# Reading side-chain swaps in an antibody against a PTS IIA subunit

The target is PTS lactose/cellobiose transporter subunit IIA from Lactobacillales: MMKSNTQSNENLDAAMNLIVNGGNARSSAMAAIKAARMGDFETAAAKLAEADTYIKEAHTKETALLTAEASGEPVNITLLMIHGQDHLMNAITIRDLADEFITLYQRQAKQ

The starting antibody Fv is: VH: EVQLVESGGGLVQPGRSLRLSCAASGFTFRIAIMHWVRQAPGKGLEWVSGILQVSNKIDYADSVKGRFTISRDNAKNSLYLQMNSLRAEDTALYYCAKMGIFLLDDTYGMEYWGQGTLVTVSS VL: DIQMTQSPSSLSASVGDRVTITCRASQSIGSYLNWFQHKPGKAPKLLIYGASNLQSGVPSRFSGSGSGTDFTLTISSLQPEDFATYYCQQQLYATTATFGQGTKLEIK

This is the structural model for those sequences.
């Protein structure tokens, strides 16, 4: 009858890590686009690199859970974890688009 | 009604340690990025340390790196600064400061500050 | 890191004057430049964030401009309550910051 509070707390911590780092990554990637639009490619590169550090931090907890599931340990999925994963995937997509926008603005500046 | 209340300052001998606390209320602490800033007597503001919402991204000023440790307890809405190997030049009023709640764009600075807690390091 | 240099270190002005304080960064910081007002015995007060955005509750006589390495704070018509020390601060990354050395604004 006892619930496993240890796994529930680990799942909440993982979900919050994904949400926070995903949100910060998205913010930094958008800032990179804005800087590139203004012609400040040094700041654009710095902000894109910052987004990459947030994405890396988000993956650390997720990788541990994926490894455990692949090794046969059950992993409880919660709605909050799904929401956290959505944040991470959106941030990766926006980060990749930001890289393309920087390239586009760099080409426009050479014209 | 955002409130930040620093505590733990006092008079301490060089080489000793002191732990500062900052109690936060009136906002969701776990989603705020937090900083420590100090001002030595007759000097300007000096940034000391910053910590992400999750404690795995931390930065320090070169002047305190290796001696000071920032930490947070999101369950207790508290920010901490552990100060080891204190020097006379660490004498200052220490403020905690709150930066934005959840960053979707780059529009916020250190908008709320505590009143500060005084640390005096002397023989 | 990023070094911030303010100019001037101090200045004297009269009520009604237009005052300009400058700040230079050692590398591009985009628009990640904040301005603070600091009076003795009080906590610092954020005036301008993101180089040019006026913080809520700050009088419209304050304005900020600049991007990259060169930034300016302007007070269009100085009031008695504006005598204070002013700091610029870079915050290119969310967990770091650097303050300028400050500009003390005194009554003439």
């Amino acid at each position: 009858m006892m619930k496993s509070n240890t796994q529930s707390n680990e799942n909440l911590d993982a979900a919050m890590n994904l949400i926070v780092n995903g949100g910060n990554a998205r913010s930094s990637a958008m800032a990179a686009i804005k800087a590139a639009r203004m012609g400040d490619f040094e700041t654009a590169a710095a902000k894109l690199a910052e987004a990459d550090t947030y994405i890396k931090e988000a993956h650390t907890k997720e990788t541990a859970l994926l490894t455990a599931e692949a090794s046969g340990e059950p992993v409880n999925i919660t709605l909050l974890m799904i929401h956290g994963q959505d944040h991470l995937m959106n941030a990766i997509t926006i980060r990749d688009l930001a890289d393309e926008f920087i390239t586009l603005y760099q080409r426009q500046a050479k014209q | 009604e955002v409130q930040l209340v620093e505590s733990g300052g006092g008079l301490v001998q060089p080489g000793r340690s002191l732990r500062l606390s900052c109690a936060a209320s009136g906002f969701t602490f776990r989603i705020a990025i937090m900083h420590w800033v100090r001002q030595a007597p007759g000097k300007g503001l000096e940034w000391v340390s910053g910590i992400l919402q999750v404690s795995n991204k931390i930065d320090y000023a070169d002047s305190v790196k290796g001696r000071f440790t920032i930490s947070r307890d999101n369950a207790k809405n508290s920010l901490y600064l552990q100060m080891n190997s204190l020097r006379a030049e660490d004498t200052a009023l220490y403020y905690c400061a709150k930066m934005g709640i959840f960053l979707l764009d780059d529009t916020y600075g250190m908008e709320y500050w505590g009143q500060g807690t005084l640390v005096t390091v002397s023989s | 890191d990023i070094q911030m240099t303010q100019s001037p270190s101090s200045l004297s002005a009269s009520v009604g004057d237009r005052v300009t304080i400058t700040c230079r960064a050692s590398q591009s910081i985009g628009s990640y430049l904040n301005w603070f007002q600091h009076k003795p015995g009080k906590a610092p007060k954020l005036l301008i964030y993101g180089a040019s955005n006026l913080q809520s509750g700050v009088p419209s006589r304050f304005s900020g401009s600049g991007s990259g390495t060169d930034f300016t704070l302007t007070i269009s018509s100085l009031q008695p309550e504006d005598f204070a020390t002013y700091y610029c601060q870079q915050q290119l990354y969310a967990t770091t910051a650097t303050f300028g050395q400050g500009t003390k604004l005194e009554i003439k």

The site is mostly helical, spanning target Leu12 to Ala31 and Asp40 to Lys61. Numbering is sequential along each chain. All structures and outcomes here are computed predictions, not measurements. Each trial modifies the current lead, initially the starting design, and is compared with it.

## Trial 1: heavy-chain L52F + F102D

Leu52 rests against target Tyr54, and Phe102 against target Ile19 and Gly23. Are these swaps bad news for binding?

Result: Yes, predicted binding suffers greatly, and no reliable pose emerges. Charge on a nonpolar patch or crowding at 52 could be responsible.

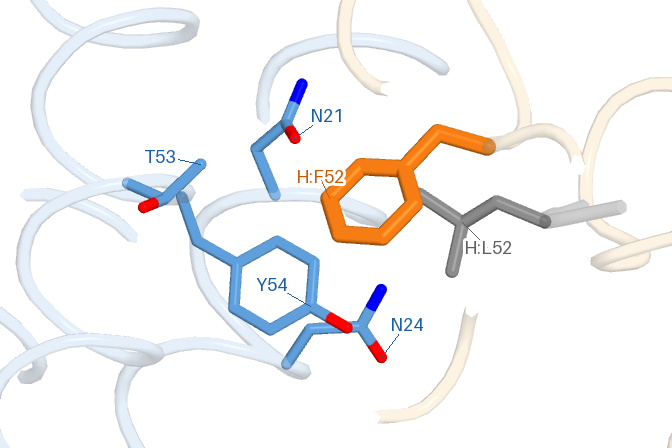
Heavy-chain L52F near target Thr53 and Tyr54, with the old side chain gray, the new orange and target residues blue. These views use one predicted model apiece and draw its polar contacts as dashes; the text counts only contacts that most of the models share.

## Trial 2: heavy-chain L103N + L104I + light-chain I29W

Leu103 grazes target Gly23, Asn24 and Ser27, Leu104 grazes target Ser27, and Ile29 target Thr43. Would binding be better or worse?

Result: Much worse, the model predicts, with no dependable placement. Such faint contacts explain little, though tryptophan might distort its loop.

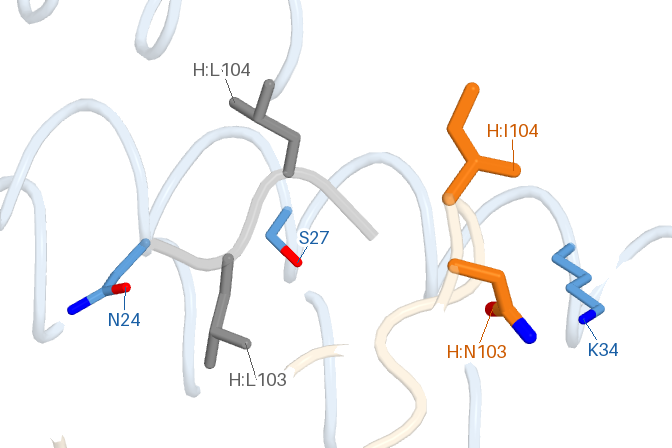
Heavy-chain L103N + L104I, overlaid on the lead's pose near target Asn24 and Ser27.

## Trial 3: heavy-chain R30V + L52H + Q53F

Arg30 brushes target Met16, while Leu52 and Gln53 lie against target Tyr54 and Val20, respectively. Do these swaps make the binder stickier?

Result: No, it is predicted to be far less sticky, and its position becomes uncertain. Two new rings may overcrowd CDR-H2.

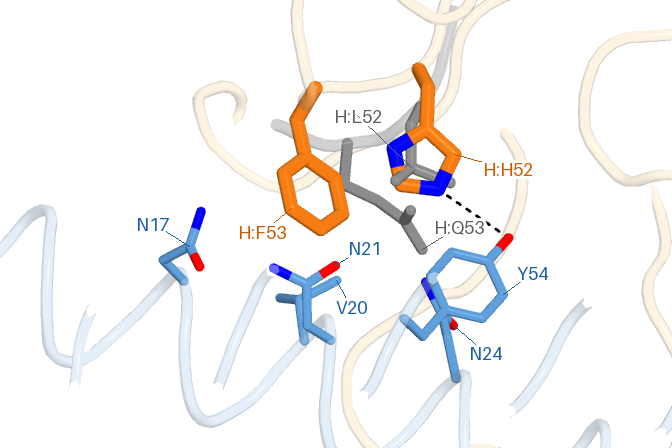
Heavy-chain L52H + Q53F near target Val20 and Tyr54.

## Trial 4: heavy-chain Y108F

Tyr108, in CDR-H3, has no persistent target contact. Does removing its hydroxyl improve binding?

Result: No, the prediction is roughly neutral, and the lead stays. Phenylalanine makes no lasting contact either, so little seems at stake in this pose.

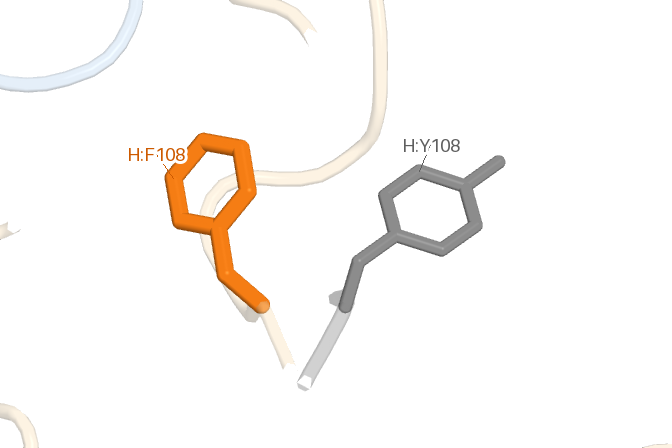
Heavy-chain Y108F, with no target residue close enough to draw.

## Trial 5: light-chain Y93V

Tyr93, in CDR-L3, leans on target Ala46 and Glu50. Is valine likely to make the binder stickier?

Result: Yes, it is predicted to be stickier, and this becomes the current lead. Valine keeps only the Glu50 contact, which does not explain the gain.

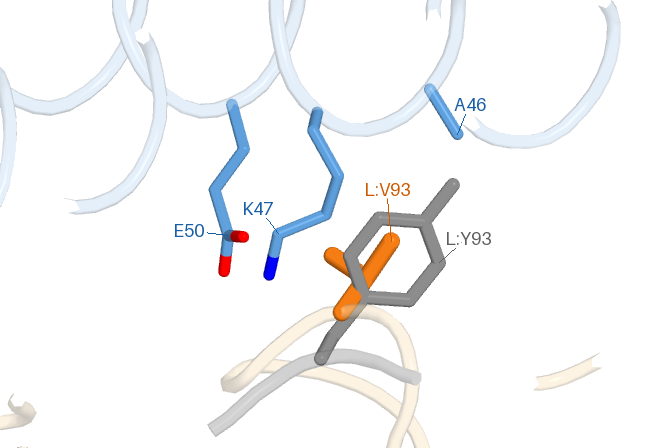
Light-chain Y93V beside target Ala46, Lys47 and Glu50.

## Trial 6: heavy-chain L52E + I101L + light-chain A94N

Leu52 now sits against target Thr53 and Glu57, Ile101 has no steady contact, and Ala94's backbone hydrogen-bonds to target Glu50. Do these swaps help or harm?

Result: They severely harm predicted binding, leaving no trustworthy pose. Repulsion between the new glutamate and target Glu57 is one plausible cause.

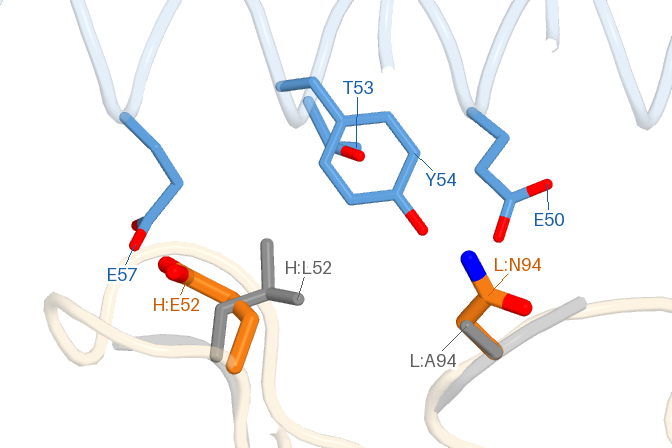
Heavy-chain L52E + light-chain A94N, overlaid on the lead's pose near target Glu50 and Glu57.

## Trial 7: heavy-chain Y108F

In the current lead, Tyr108 hydrogen-bonds to target Lys47. Is phenylalanine bad news here?

Result: Yes, predicted binding suffers. Phe108 has no steady contact, although light-chain Tyr32 picks up target Thr43. The hydroxyl's bond probably matters in this particular lead.

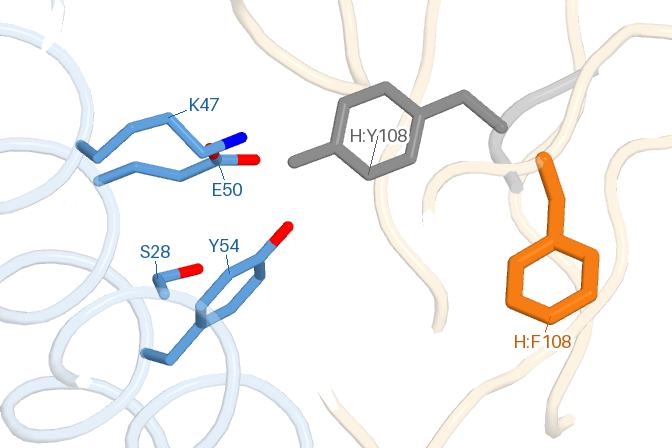
Heavy-chain Y108F near target Lys47, Glu50 and Tyr54.

## Trial 8: heavy-chain L103I + Y108W

Leu103 nestles against target Asn24, and Tyr108 bonds to target Lys47. Would binding be better or worse?

Result: Far worse, by prediction. The pose shifts: Ile103 meets target Gly23, Trp108 only skims Lys47, and heavy-chain Asn56 loses its packing on target Glu57. Altered side-chain shapes may unseat CDR-H3.

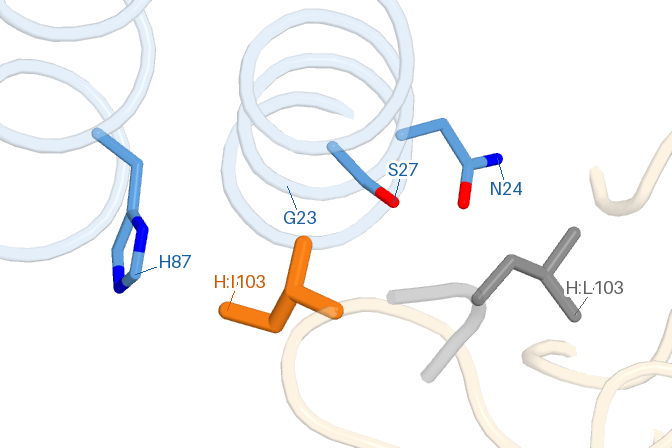
Heavy-chain L103I near target Gly23 and Asn24, with the old binder overlaid on the new pose.

## Trial 9: light-chain Y32Q + V93H

Tyr32 lies against target Lys47, and Val93 against target Glu50. Does this pair make the binder stickier?

Result: No, predicted binding falls sharply, without a convincing pose. Losing the ring against lysine's hydrocarbon stem may contribute.

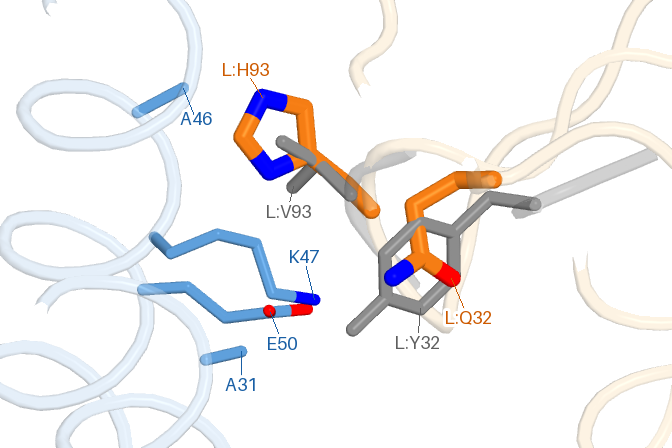
Light-chain Y32Q + V93H near target Lys47 and Glu50.

## Trial 10: heavy-chain N56M + D106N

Asn56 contacts target Lys56 and Glu57 and hydrogen-bonds to Glu57 and Thr60. Asp106 has no regular partner. Do these swaps improve binding?

Result: Yes, predicted binding improves, giving a new lead. Met56 keeps the backbone bond to target Glu57 and packs against Glu57 and Thr60. Asn106 hydrogen-bonds to target Ser27, Ser28 and Lys47 and touches Ala31. Heavy-chain Ser55 and Tyr108 gain bonds too. An amide, which both donates and accepts hydrogen bonds, may suit the serines, but neither swap is tested alone.

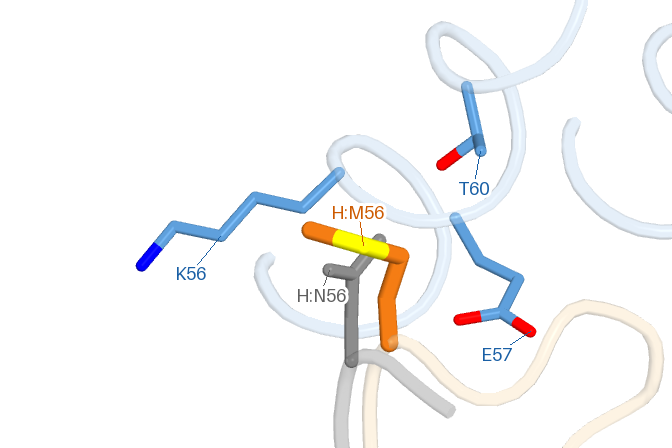
Heavy-chain N56M beside target Lys56, Glu57 and Thr60.

## Trial 11: heavy-chain L52F + M56N + Y108F

Leu52 contacts target Tyr54 and Glu57, and Met56 target Glu57 and Thr60. Tyr108 now hydrogen-bonds to target Glu50 and Tyr54. Is a stickier binder likely?

Result: No, it is expected to be much less sticky. Phe52 adds target Thr53, but Asn56 loses Thr60, Phe108 makes only glancing contacts, and heavy-chain Asn106 loses a bond to target Ser27. These losses may outweigh the extra packing.

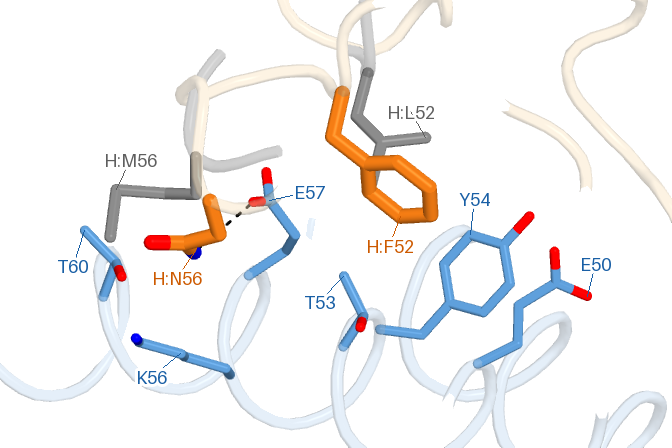
Heavy-chain L52F + M56N near target Tyr54, Glu57 and Thr60.

## Trial 12: heavy-chain L104W + D105G + light-chain L92Y

Leu104 and Asp105 skim target Ser27. Leu92 rests on target Ala46, its backbone bonded to target Lys47. Do these swaps help or harm?

Result: They do great harm in the prediction, and no credible pose remains. The rings may not fit, or glycine may loosen CDR-H3.

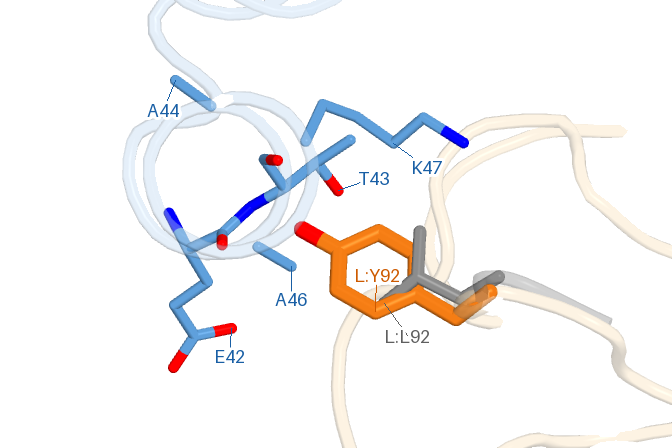
Light-chain L92Y, overlaid on the lead's pose near target Ala46 and Lys47.

## Trial 13: heavy-chain Q53D + light-chain L92R

Gln53 shares a backbone hydrogen bond with target Glu57, and Leu92 contacts target Ala46 and Lys47. Is adding charges bad news?

Result: Yes, predicted binding drops steeply, and the model cannot place the binder reliably. Each new charge would sit near a like charge, suggesting repulsion.

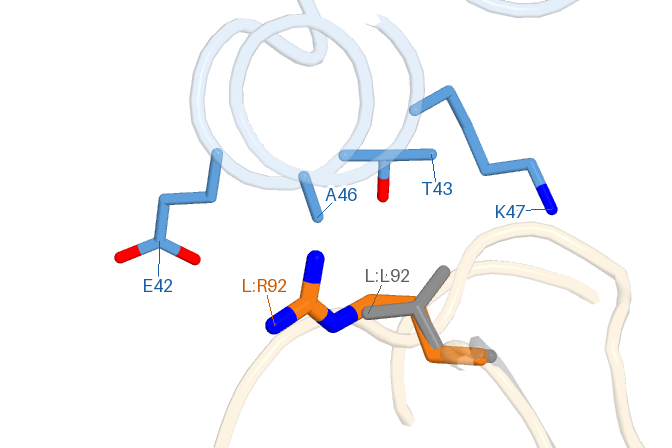
Light-chain L92R, overlaid on the lead's pose near target Ala46 and Lys47.

## Trial 14: heavy-chain Y108F

Tyr108 packs against target Glu50 and hydrogen-bonds to target Glu50 and Tyr54. Would this lead bind better or worse with phenylalanine?

Result: Neither, predicted binding is similar, and the lead stays. Phe108 merely brushes target Lys47, so those bonds seem dispensable here. Trial 11's drop therefore probably involves its other swaps.

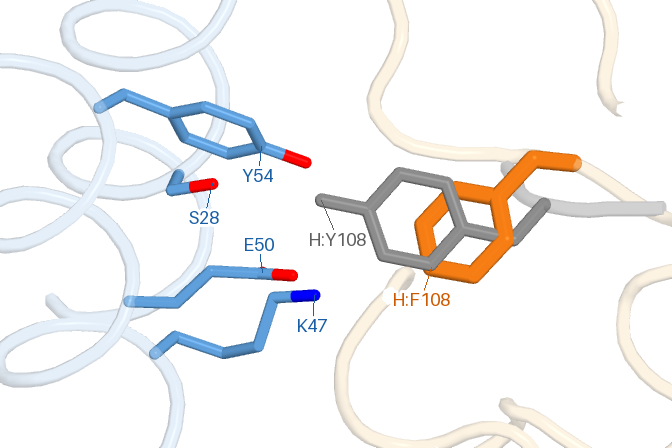
Heavy-chain Y108F near target Lys47, Glu50 and Tyr54.

## Trial 15: heavy-chain T28Q + L52S + light-chain S28N

Thr28 has no stable contact, Leu52 lies against target Tyr54 and Glu57, and light-chain Ser28 hydrogen-bonds to target Asp40. Do these swaps make the binder stickier?

Result: No, it is modelled as far less sticky. Gln28 grazes target Met16, Ser52 trades packing for a bond to Glu57, and Asn28 loses the Asp40 bond. Heavy-chain Ser55 also loses its bond to Glu57. Scattered new contacts apparently fail to compensate.

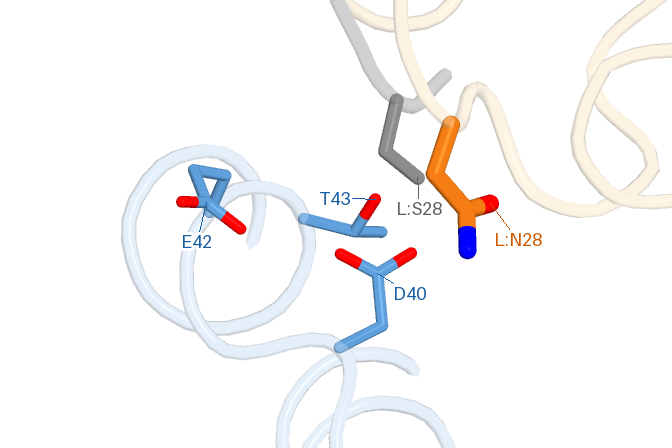
Light-chain S28N near target Asp40 and Thr43.

## Trial 16: heavy-chain T28I + I101L + light-chain V93Y

Thr28 and Ile101 lack steady contacts, and Val93 now only grazes target Glu50. Do these swaps improve binding?

Result: Yes, predicted binding improves, and all three carry forward. Ile28 packs against target Met16, Tyr93 covers target Ala46 and Glu50, and Leu101 still has no steady partner. Heavy-chain Phe102 gains target Asn24, Ser27 and Tyr54, while Tyr108 loses Glu50 and Tyr54. Added packing may explain the gain, though Trial 5 cautions against crediting tyrosine.

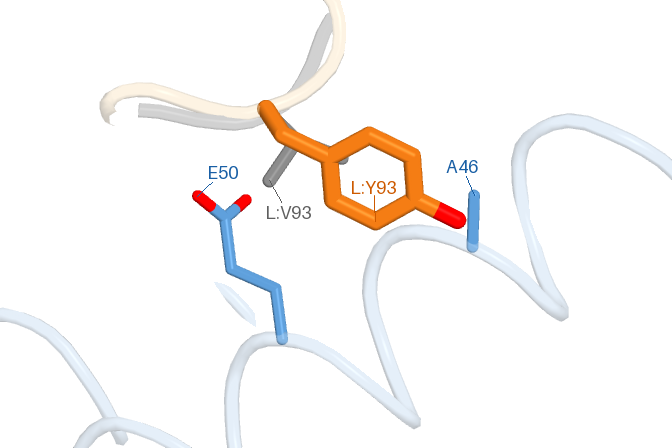
Light-chain V93Y beside target Ala46 and Glu50.

## Trial 17: heavy-chain K57M

Lys57, in CDR-H2, rests against target Thr53. Is methionine likely to make the binder stickier?

Result: No, predicted binding is far weaker. Met57 still touches Thr53, while heavy-chain Leu103 gains target Val20 but loses a backbone bond to target Asn24. Lysine's charge may complement target Glu50 and Glu57, although no such salt bridge appears.

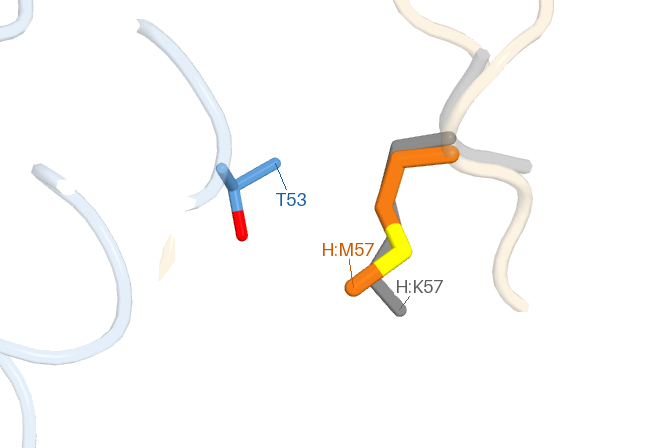
Heavy-chain K57M beside target Thr53.

## The overall best design

The lead from Trial 16 is the best: VH: EVQLVESGGGLVQPGRSLRLSCAASGFIFRIAIMHWVRQAPGKGLEWVSGILQVSMKIDYADSVKGRFTISRDNAKNSLYLQMNSLRAEDTALYYCAKMGLFLLDNTYGMEYWGQGTLVTVSS VL: DIQMTQSPSSLSASVGDRVTITCRASQSIGSYLNWFQHKPGKAPKLLIYGASNLQSGVPSRFSGSGSGTDFTLTISSLQPEDFATYYCQQQLYATTATFGQGTKLEIK

It carries heavy-chain T28I + N56M + I101L + D106N, with light-chain Tyr93 restored. Its interface is modelled with confidence, and its predicted binding is far better than at the start.

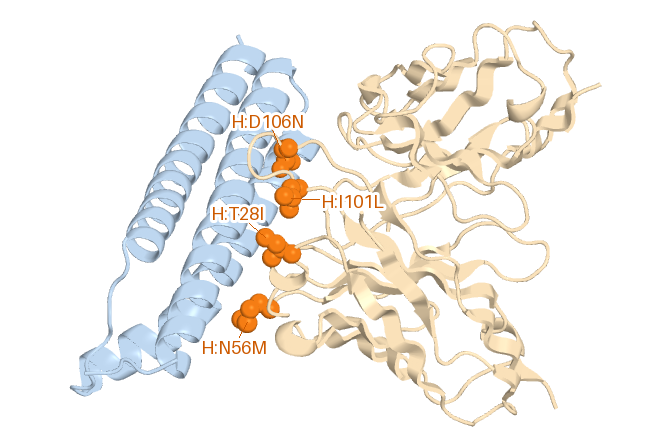
The final complex, with the target pale blue, the binder pale orange and side chains that differ from the start as orange spheres.

## What this target wants

On the heavy chain, the predictions favor nonpolar Ile28 and Ile31 against target Met16, with Arg30 pairing with target Asp13. CDR-H2 grips target Glu57 through backbone bonds, supported by medium-sized Leu52, flexible Met56 and positively charged Lys57. In CDR-H3, they favor aromatic Phe102 against target Asn24 and Tyr54, Leu103 against target Gly23, and a neutral amide at 106 for target Ser27, Ser28 and Lys47. Tyrosine is the safer choice at 108, though its hydroxyl matters in only one lead.

On the light chain, they favor small, polar Ser28 for target Asp40 and Thr43, with Tyr32 and Leu92 against target Lys47 and Ala46. Position 93 accepts tyrosine or valine, depending on context.

The predictions argue against removing the charge of heavy-chain Lys57. Less certainly, because these swaps come in groups, they discourage replacing heavy-chain Leu52, adding bulky rings to the contact loops, and placing like charges beside target Glu57 or Lys47.